# Fitting a nanobody to an acidic site on a heat-shock protein

How do you cover exposed hydrophobic residues when they sit among carboxylates that would rather stay in water? That is the problem at this site on a Thermaceae heat-shock protein, where strands and loops mix leucines and alanines with numerous glutamates.

Target sequence: MLEPLDRLETLRKLRELQRRLAELTYQLTGEEVAAWAPPVDVLEEEEAYVLLVDVPGVRPEDLELLEEGSVLTLAGVRHPLPGTYLQEERPYGVFRRTLHLPGPVEEGSAKATLRNGVLEIRLKKAPAKALPL

Starting nanobody (VHH): EVQLQESGGGLVQAGGSLRLSCAASGSIPAGSRTGWYRQAPGKQREVVAVIYSFGPTDYVDSVKGRFTISRDNAKNTVYLQMNSLKPEDTAVYYCNVRSFFEGVPDEWGKGTLVTVSS

Backbone model:
Amino acid sequence: MLEPLDRLETLRKLRELQRRLAELTYQLTGEEVAAWAPPVDVLEEEEAYVLLVDVPGVRPEDLELLEEGSVLTLAGVRHPLPGTYLQEERPYGVFRRTLHLPGPVEEGSAKATLRNGVLEIRLKKAPAKALPL
Amino acid sequence: EVQLQESGGGLVQAGGSLRLSCAASGSIPAGSRTGWYRQAPGKQREVVAVIYSFGPTDYVDSVKGRFTISRDNAKNTVYLQMNSLKPEDTAVYYCNVRSFFEGVPDEWGKGTLVTVSS
């Protein structure tokens, strides 16, 4: 009984601190700060990299993928369902995850599907001497 | 379905400026970015500048500091401001919308010719 209530209060405090830090950073720099980062697996195939990203509850229109050589940035937003919350553990708001791949990818080759809250991103490998934009 | 229409190309002397426009009609797909590409005679089409839906931009090195990509959401139009033009910027410039989601085809404009004379 007391242990679940103490944990919930601690989680609320952590989320409140995260929101205050994001707000301060926006006030100082004008740049939105990520409130959370999705878990990511990276698989390597012979000619591709495959990313599996857990983004349950994120809509396709709220996702963005930036590519810079061997660096990928997945960004977006997860919107909370409106309501009166009795327990609130899921992170919401702006998210970002930056990944460094072992090698460069072909520009514009990323193709993704979103199914069951998992974003699968497939990227073609580029030759090691391929230049960025 | 998205249709793209470029405008603003023409003949300009070296050191001059042009602004290209890419007007989009229809719904832009989820996961999309808008870009300007160019193709000089006998060369492969190359990316010049891109603007992502959340606002970030990127440029090929040869145009950094001279070209600026921007978007007017009210007009559903993306611009390429080209300053300090050089003869090597001569090309057909194409507007493109590309989604990273599978099954969404790339959309291309028909292109607009930019000629920079010395």

All structures and outcomes here are computational predictions, not measurements. Numbering runs sequentially along each chain, without an antibody scheme. Each variant mutates the current lead, meaning the best binder so far.

## CDR3 and the target strand around Ala112

Glu102 to Pro is likely a large setback for predicted binding. In the starting design, the binder's Glu102 lies against target Thr113 and forms a backbone-to-backbone hydrogen bond with target Ala112. With proline, no reliable binding arrangement emerges. Proline has no amide hydrogen and restricts the backbone, so it plausibly disrupts this pairing.

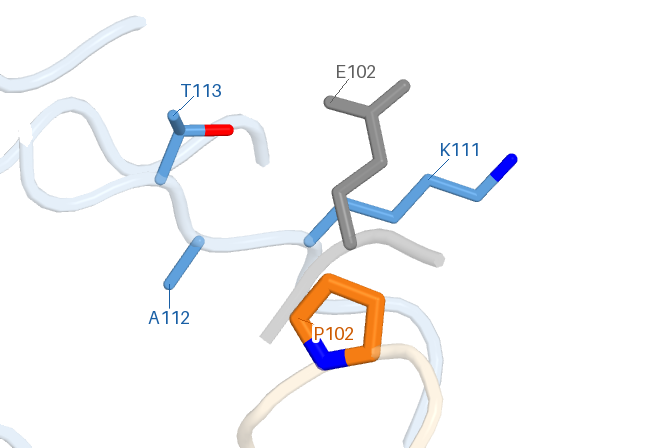
Glu102 to Pro beside target Lys111, Ala112 and Thr113, with the old side chain gray, the new one orange and target residues blue. Dashes in these pictures mark polar contacts in a single prediction; only those that persist from model to model count as bonds in the text.

Next is Phe101 to Gln, predicted to bind much more loosely than the current lead. The phenylalanine ring rests on target Pro60 and Ala112, whereas the glutamine variant cannot be placed with confidence. A polar amide is presumably a poor substitute on that nonpolar surface.

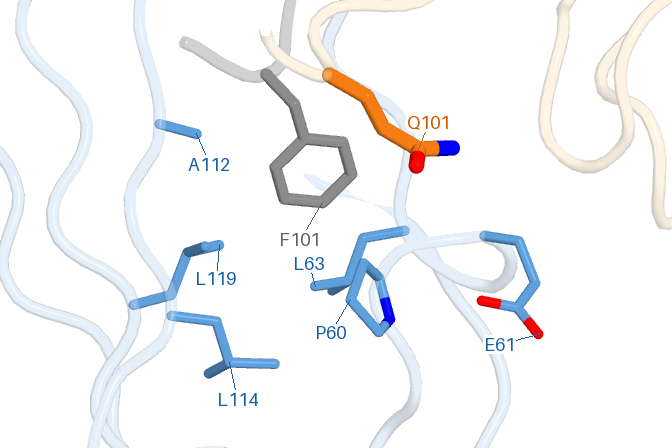
Phe101 to Gln, with target Pro60, Leu63, Ala112 and Leu119.

Against the current lead, Arg98 to Ala likely loses on computed binding. The arginine forms a salt bridge with target Glu107 and touches target Gly108, while alanine makes no consistent contact. The binder's Arg33 also loses its bridge to the same glutamate, suggesting that the cost comes from leaving this acid without its positive partners. The starting design remains the lead.

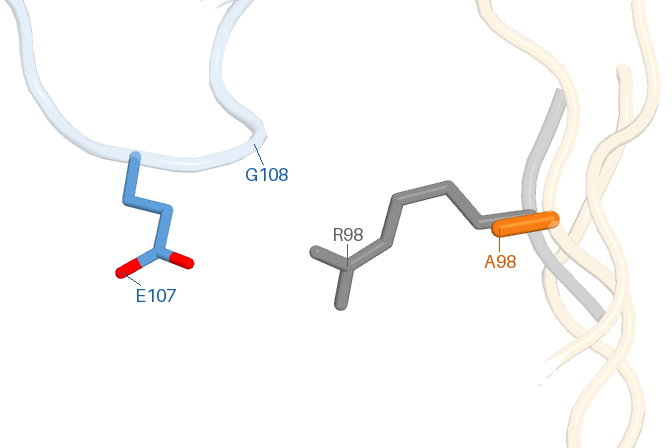
Arg98 to Ala near target Glu107 and Gly108.

## The target's Pro60 loop and the surrounding CDRs

Ser53 to Arg is likely an improvement in predicted binding. This CDR2 serine hydrogen-bonds to target Glu64 through both its backbone and its side chain. Arginine keeps the backbone bond and gives up the other, reaching instead to target Glu61, where it packs and hydrogen-bonds to the backbone. Its length probably helps, as may a positive charge near an acidic loop, although no salt bridge appears. Arg53 is carried forward.

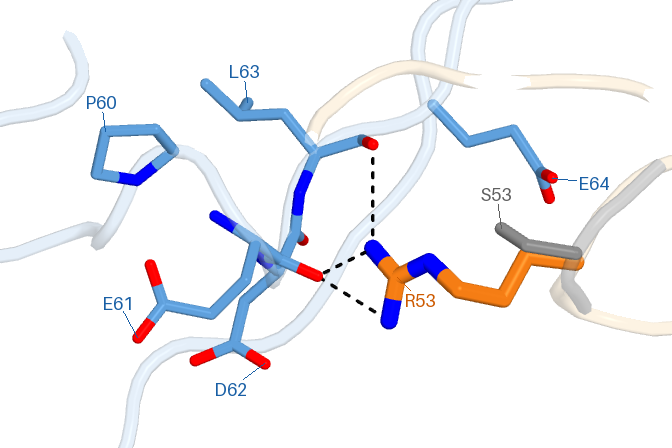
Ser53 to Arg alongside target residues Pro60 through Glu64.

The pair Arg98 to Tyr and Ser99 to Gly is expected to bind far more loosely than the current lead. Before the change, binder Arg98 pairs with target Glu107, and binder Ser99 only grazes target Ala110. Afterward there is no dependable pose. Losing the charge and making CDR3 more flexible could both matter, but their effects cannot be separated here.

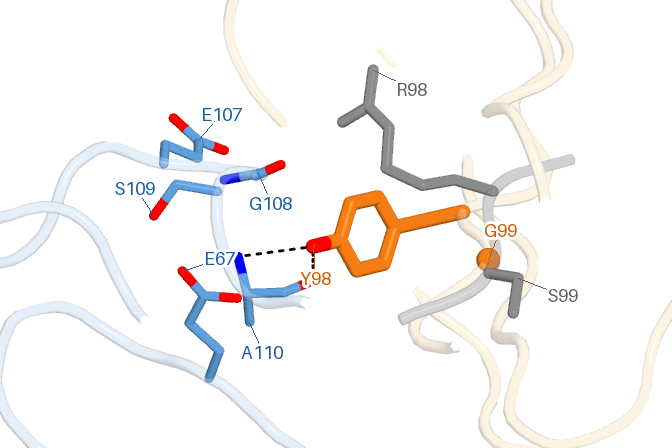
Arg98 to Tyr and Ser99 to Gly, with target Glu67, Glu107, Gly108 and Ala110.

Against the current lead, Gly31 to Arg with Tyr52 to Trp likely loses heavily on modelled binding. The glycine, in CDR1, brushes target Pro60 and Leu63. The tyrosine, in CDR2, covers target Glu64 and Leu66 and hydrogen-bonds to the backbone of target Glu67. The variant yields no convincing complex. Both replacements are larger, so crowding is a reasonable guess, though either could be responsible.

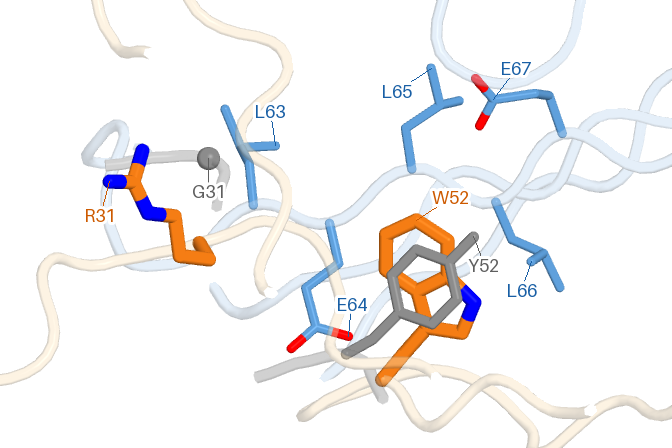
Gly31 to Arg and Tyr52 to Trp along target residues Leu63 through Glu67.

Ala30 to Gly is a predicted setback. The alanine sits against target Pro60, while glycine only skims target Pro60 and Glu61. Binder Arg53 gains a salt bridge to target Asp62, but that does not compensate. The methyl group seems useful, either as a small contact or as a restraint on CDR1.

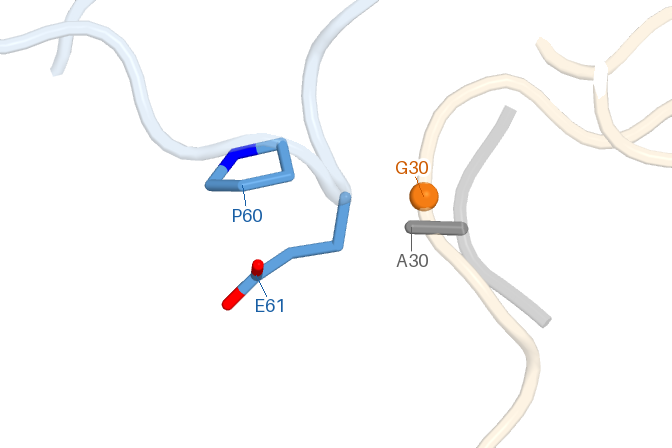
Ala30 to Gly next to target Pro60 and Glu61.

Then comes Ser99 to Asn with Phe101 to Arg, computed to bind much more loosely than the current lead. The serine has little contact with target Ala110, whereas the phenylalanine covers target Pro60 and Ala112. The variant has no trustworthy pose to inspect. Removing the ring is the natural suspect, given the earlier glutamine result, but the asparagine may contribute. The lead still carries only Ser53 to Arg.

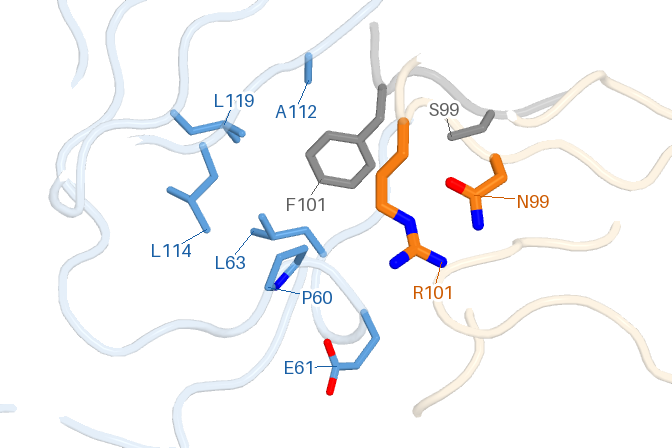
Ser99 to Asn and Phe101 to Arg, with target Pro60, Glu61, Ala112 and Leu119.

## The hydrophobic center and its charged edges

Against the current lead, Asp58 to Lys with Phe100 to Met likely wins on predicted binding. The binder's Asp58 puts a negative charge close to target Glu68. Lysine turns that into a salt bridge and adds a hydrogen bond to the backbone of target Glu67.

At binder position 100, methionine keeps phenylalanine's contacts with target Leu63, Glu64, Leu65 and Ala112, including the backbone bond to Ala112, and also reaches target Leu119 and Ile121. Elsewhere, binder Arg53 bridges to target Asp62, binder Phe54 meets target Val77, and the backbone of binder Gly55 bonds to target Glu64, while binder Arg33 loses its bridge to target Glu107. Better charge matching and a more adaptable hydrophobic side chain are both plausible causes, but neither is tested alone. Both mutations join the lead.

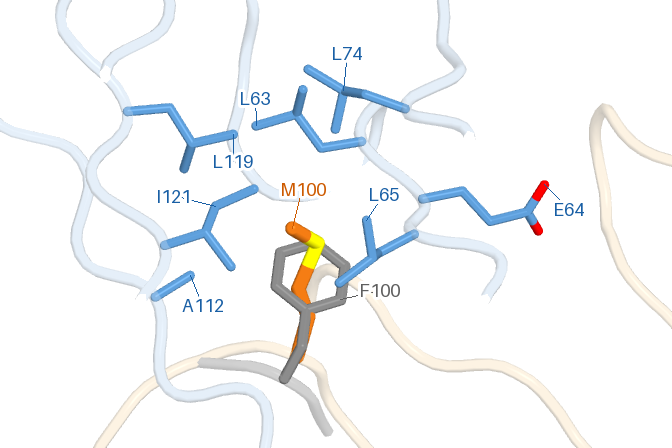
Phe100 to Met among target Leu63, Leu65, Ala112, Leu119 and Ile121.

Glu102 to Lys is likely a wash for computed affinity. Both residues touch target Lys111 and keep the backbone bond to target Ala112, and lysine adds contact with target Thr113. Since charge reversal is tolerated and proline is not, the backbone appears to matter more here than the side chain. The lead keeps Glu102.

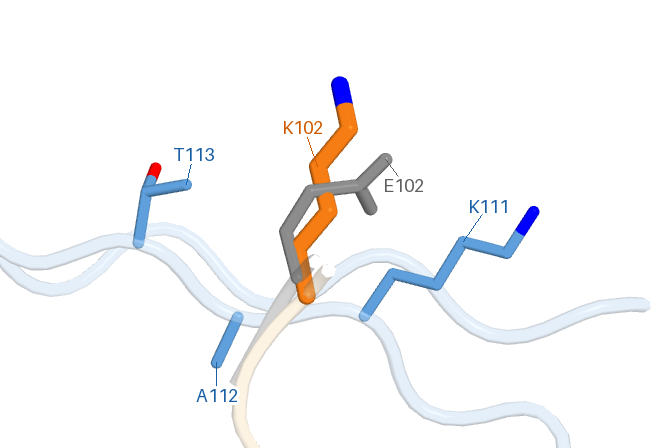
Glu102 to Lys beside target Lys111, Ala112 and Thr113.

## CDR2 on the target's strands

Consider Phe54 to Leu, predicted to bind more loosely than the current lead. The ring spreads across target Asp62, Glu64, Ala75, Gly76 and Val77. Leucine retains the backbone bond to target Glu64 but packs only against that residue and Ala75. The recently gained polar contacts of binder Arg53 and Gly55 also disappear, and binder Met100 loses target Leu63. A broad, flat ring probably covers these small target residues better than a branched chain does, and Phe54 stays.

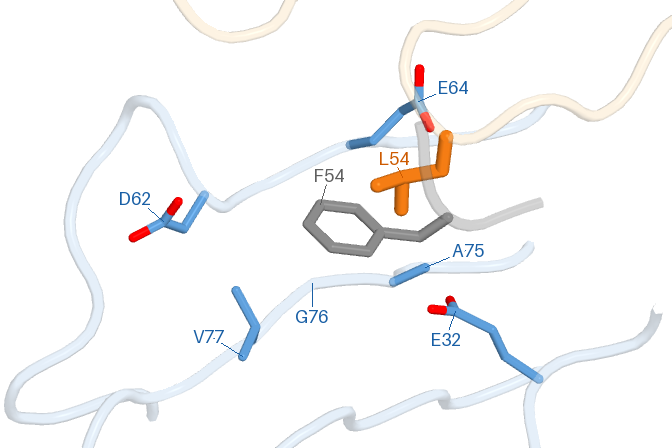
Phe54 to Leu over target Asp62, Glu64, Ala75, Gly76 and Val77.

Against the current lead, Tyr52 to Leu likely wins by a wide margin on modelled binding. Both side chains pack against target Glu64 and Leu66, so their own contacts do not explain the gain. Nearby, binder Arg33 acquires salt bridges to target Glu67 and Glu107, plus a hydrogen bond to the backbone of target Leu65. The smaller leucine may allow that arginine to settle into place. The gain comes despite binder Phe54 losing target Asp62 and Ala75, and binder Lys58 losing its salt bridge to target Glu68. Leu52 is carried forward.

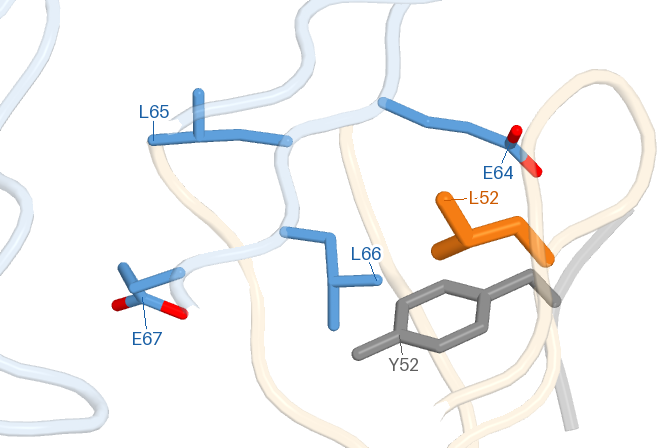
Tyr52 to Leu against target Glu64, Leu65, Leu66 and Glu67.

Pro56 to Leu is likely a major setback for predicted affinity. Proline touches target Thr73, and leucine keeps that contact while adding target Arg96. However, binder Gly31 loses its backbone bond to target Pro60, binder Arg33 loses its bond to target Leu65, and binder Phe54 trades target Val94 for Asp62. Proline may hold CDR2 in a shape that seats the wider interface, and the lead retains it.

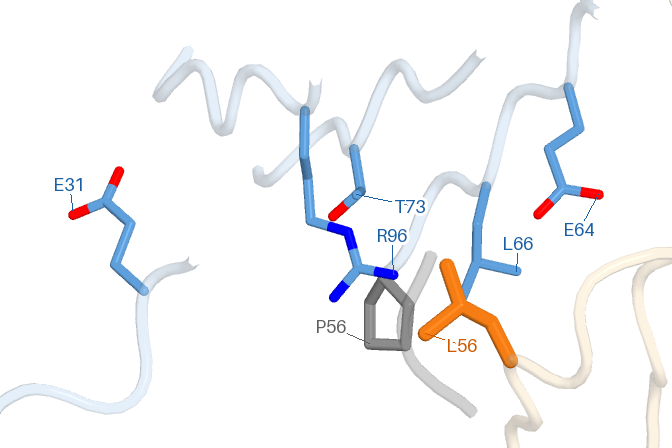
Pro56 to Leu near target Leu66, Thr73 and Arg96.

Combining Ala30 to Val with Pro56 to Arg is expected to loosen binding greatly relative to the current lead. Alanine contacts target Pro60 and Glu61, but valine keeps only Glu61. Arginine gives up proline's contact with target Thr73 and brings a positive charge close to target Arg96. Binder Gly31 again loses its backbone bond, while binder Val50 and Phe54 lose target Leu66 and Val94, respectively. Lost rigidity, charge repulsion and extra bulk in CDR1 could all contribute. Neither mutation is kept.

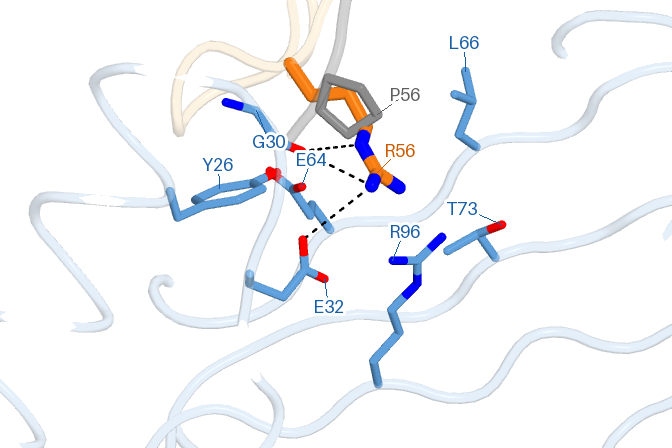
Pro56 to Arg, with the old binder laid onto the new pose, near target Leu66, Thr73 and Arg96.

## CDR3 and CDR1 between target Ala112 and Pro60

Against the current lead, Met100 to Ser likely loses badly on computed binding. Methionine contacts target Leu63, Glu64, Leu65, Ala112 and Leu119. Serine preserves the backbone bond to target Ala112 but packs only against target Leu65 and Ala110. Binder Arg33 and Arg98 both lose their bridges to target Glu107, and binder Lys58 loses its bond to target Glu67. A short polar side chain apparently leaves the hydrophobic center underfilled, so Met100 stays.

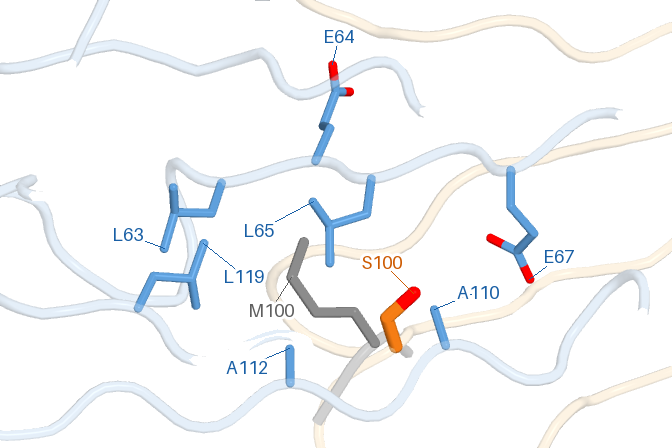
Met100 to Ser among target Leu63, Leu65, Ala110, Ala112 and Leu119.

Gly31 to Asn is predicted to be a large setback. Glycine makes a backbone-to-backbone hydrogen bond with target Pro60, which asparagine exchanges for contact with target Glu61. Some packing is gained elsewhere, but binder Ala30 loses target Pro60, and binder Glu102 loses its backbone bond to target Ala112. Glycine probably permits a close approach or a backbone shape that larger residues cannot match, which also fits the earlier variant carrying arginine here. The mutation is dropped.

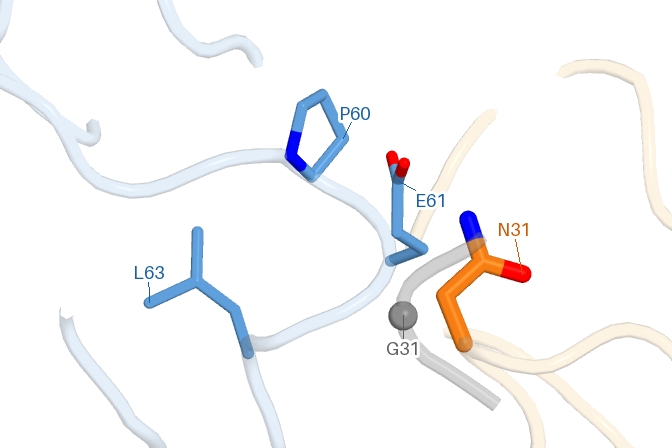
Gly31 to Asn beside target Pro60, Glu61 and Leu63.

## The whole interface

The best design overall carries Tyr52 to Leu, Ser53 to Arg, Asp58 to Lys and Phe100 to Met. It is predicted to bind far better than the starting nanobody, and its interface is modelled with confidence.

Final sequence: EVQLQESGGGLVQAGGSLRLSCAASGSIPAGSRTGWYRQAPGKQREVVAVILRFGPTKYVDSVKGRFTISRDNAKNTVYLQMNSLKPEDTAVYYCNVRSMFEGVPDEWGKGTLVTVSS

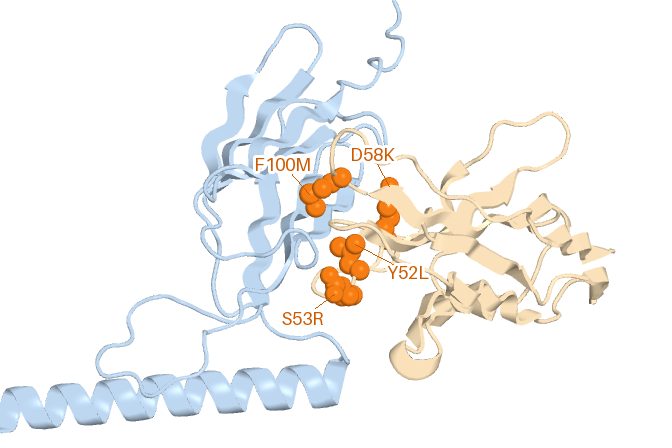
The final complex, with the target pale blue, the binder pale orange and the side chains that differ from the start as orange spheres.

The predictions favor a hydrophobic center whose side chains match the local shape. On the binder, that means a long nonpolar residue such as Met100 among the target's leucines, aromatic rings at 54 and 101, and leucine in preference to tyrosine at 52. Around this center, they favor binder Arg33 and Arg98 paired with target Glu107, binder Arg53 reaching target Glu61 and, less certainly, binder Lys58 beside target Glu68.

They also favor preserving the binder's loop geometry with Ala30, Gly31, Pro56 and a residue at 102, of either charge, whose backbone can bond to target Ala112. The binder changes they argue against are proline at 102, polar replacements at 100 or 101, added bulk at 31 and removal of Arg98 or Pro56. Even on this acidic site, positive charge appears useful only where it reaches a suitable partner without disturbing the packing or the backbone hydrogen bonds.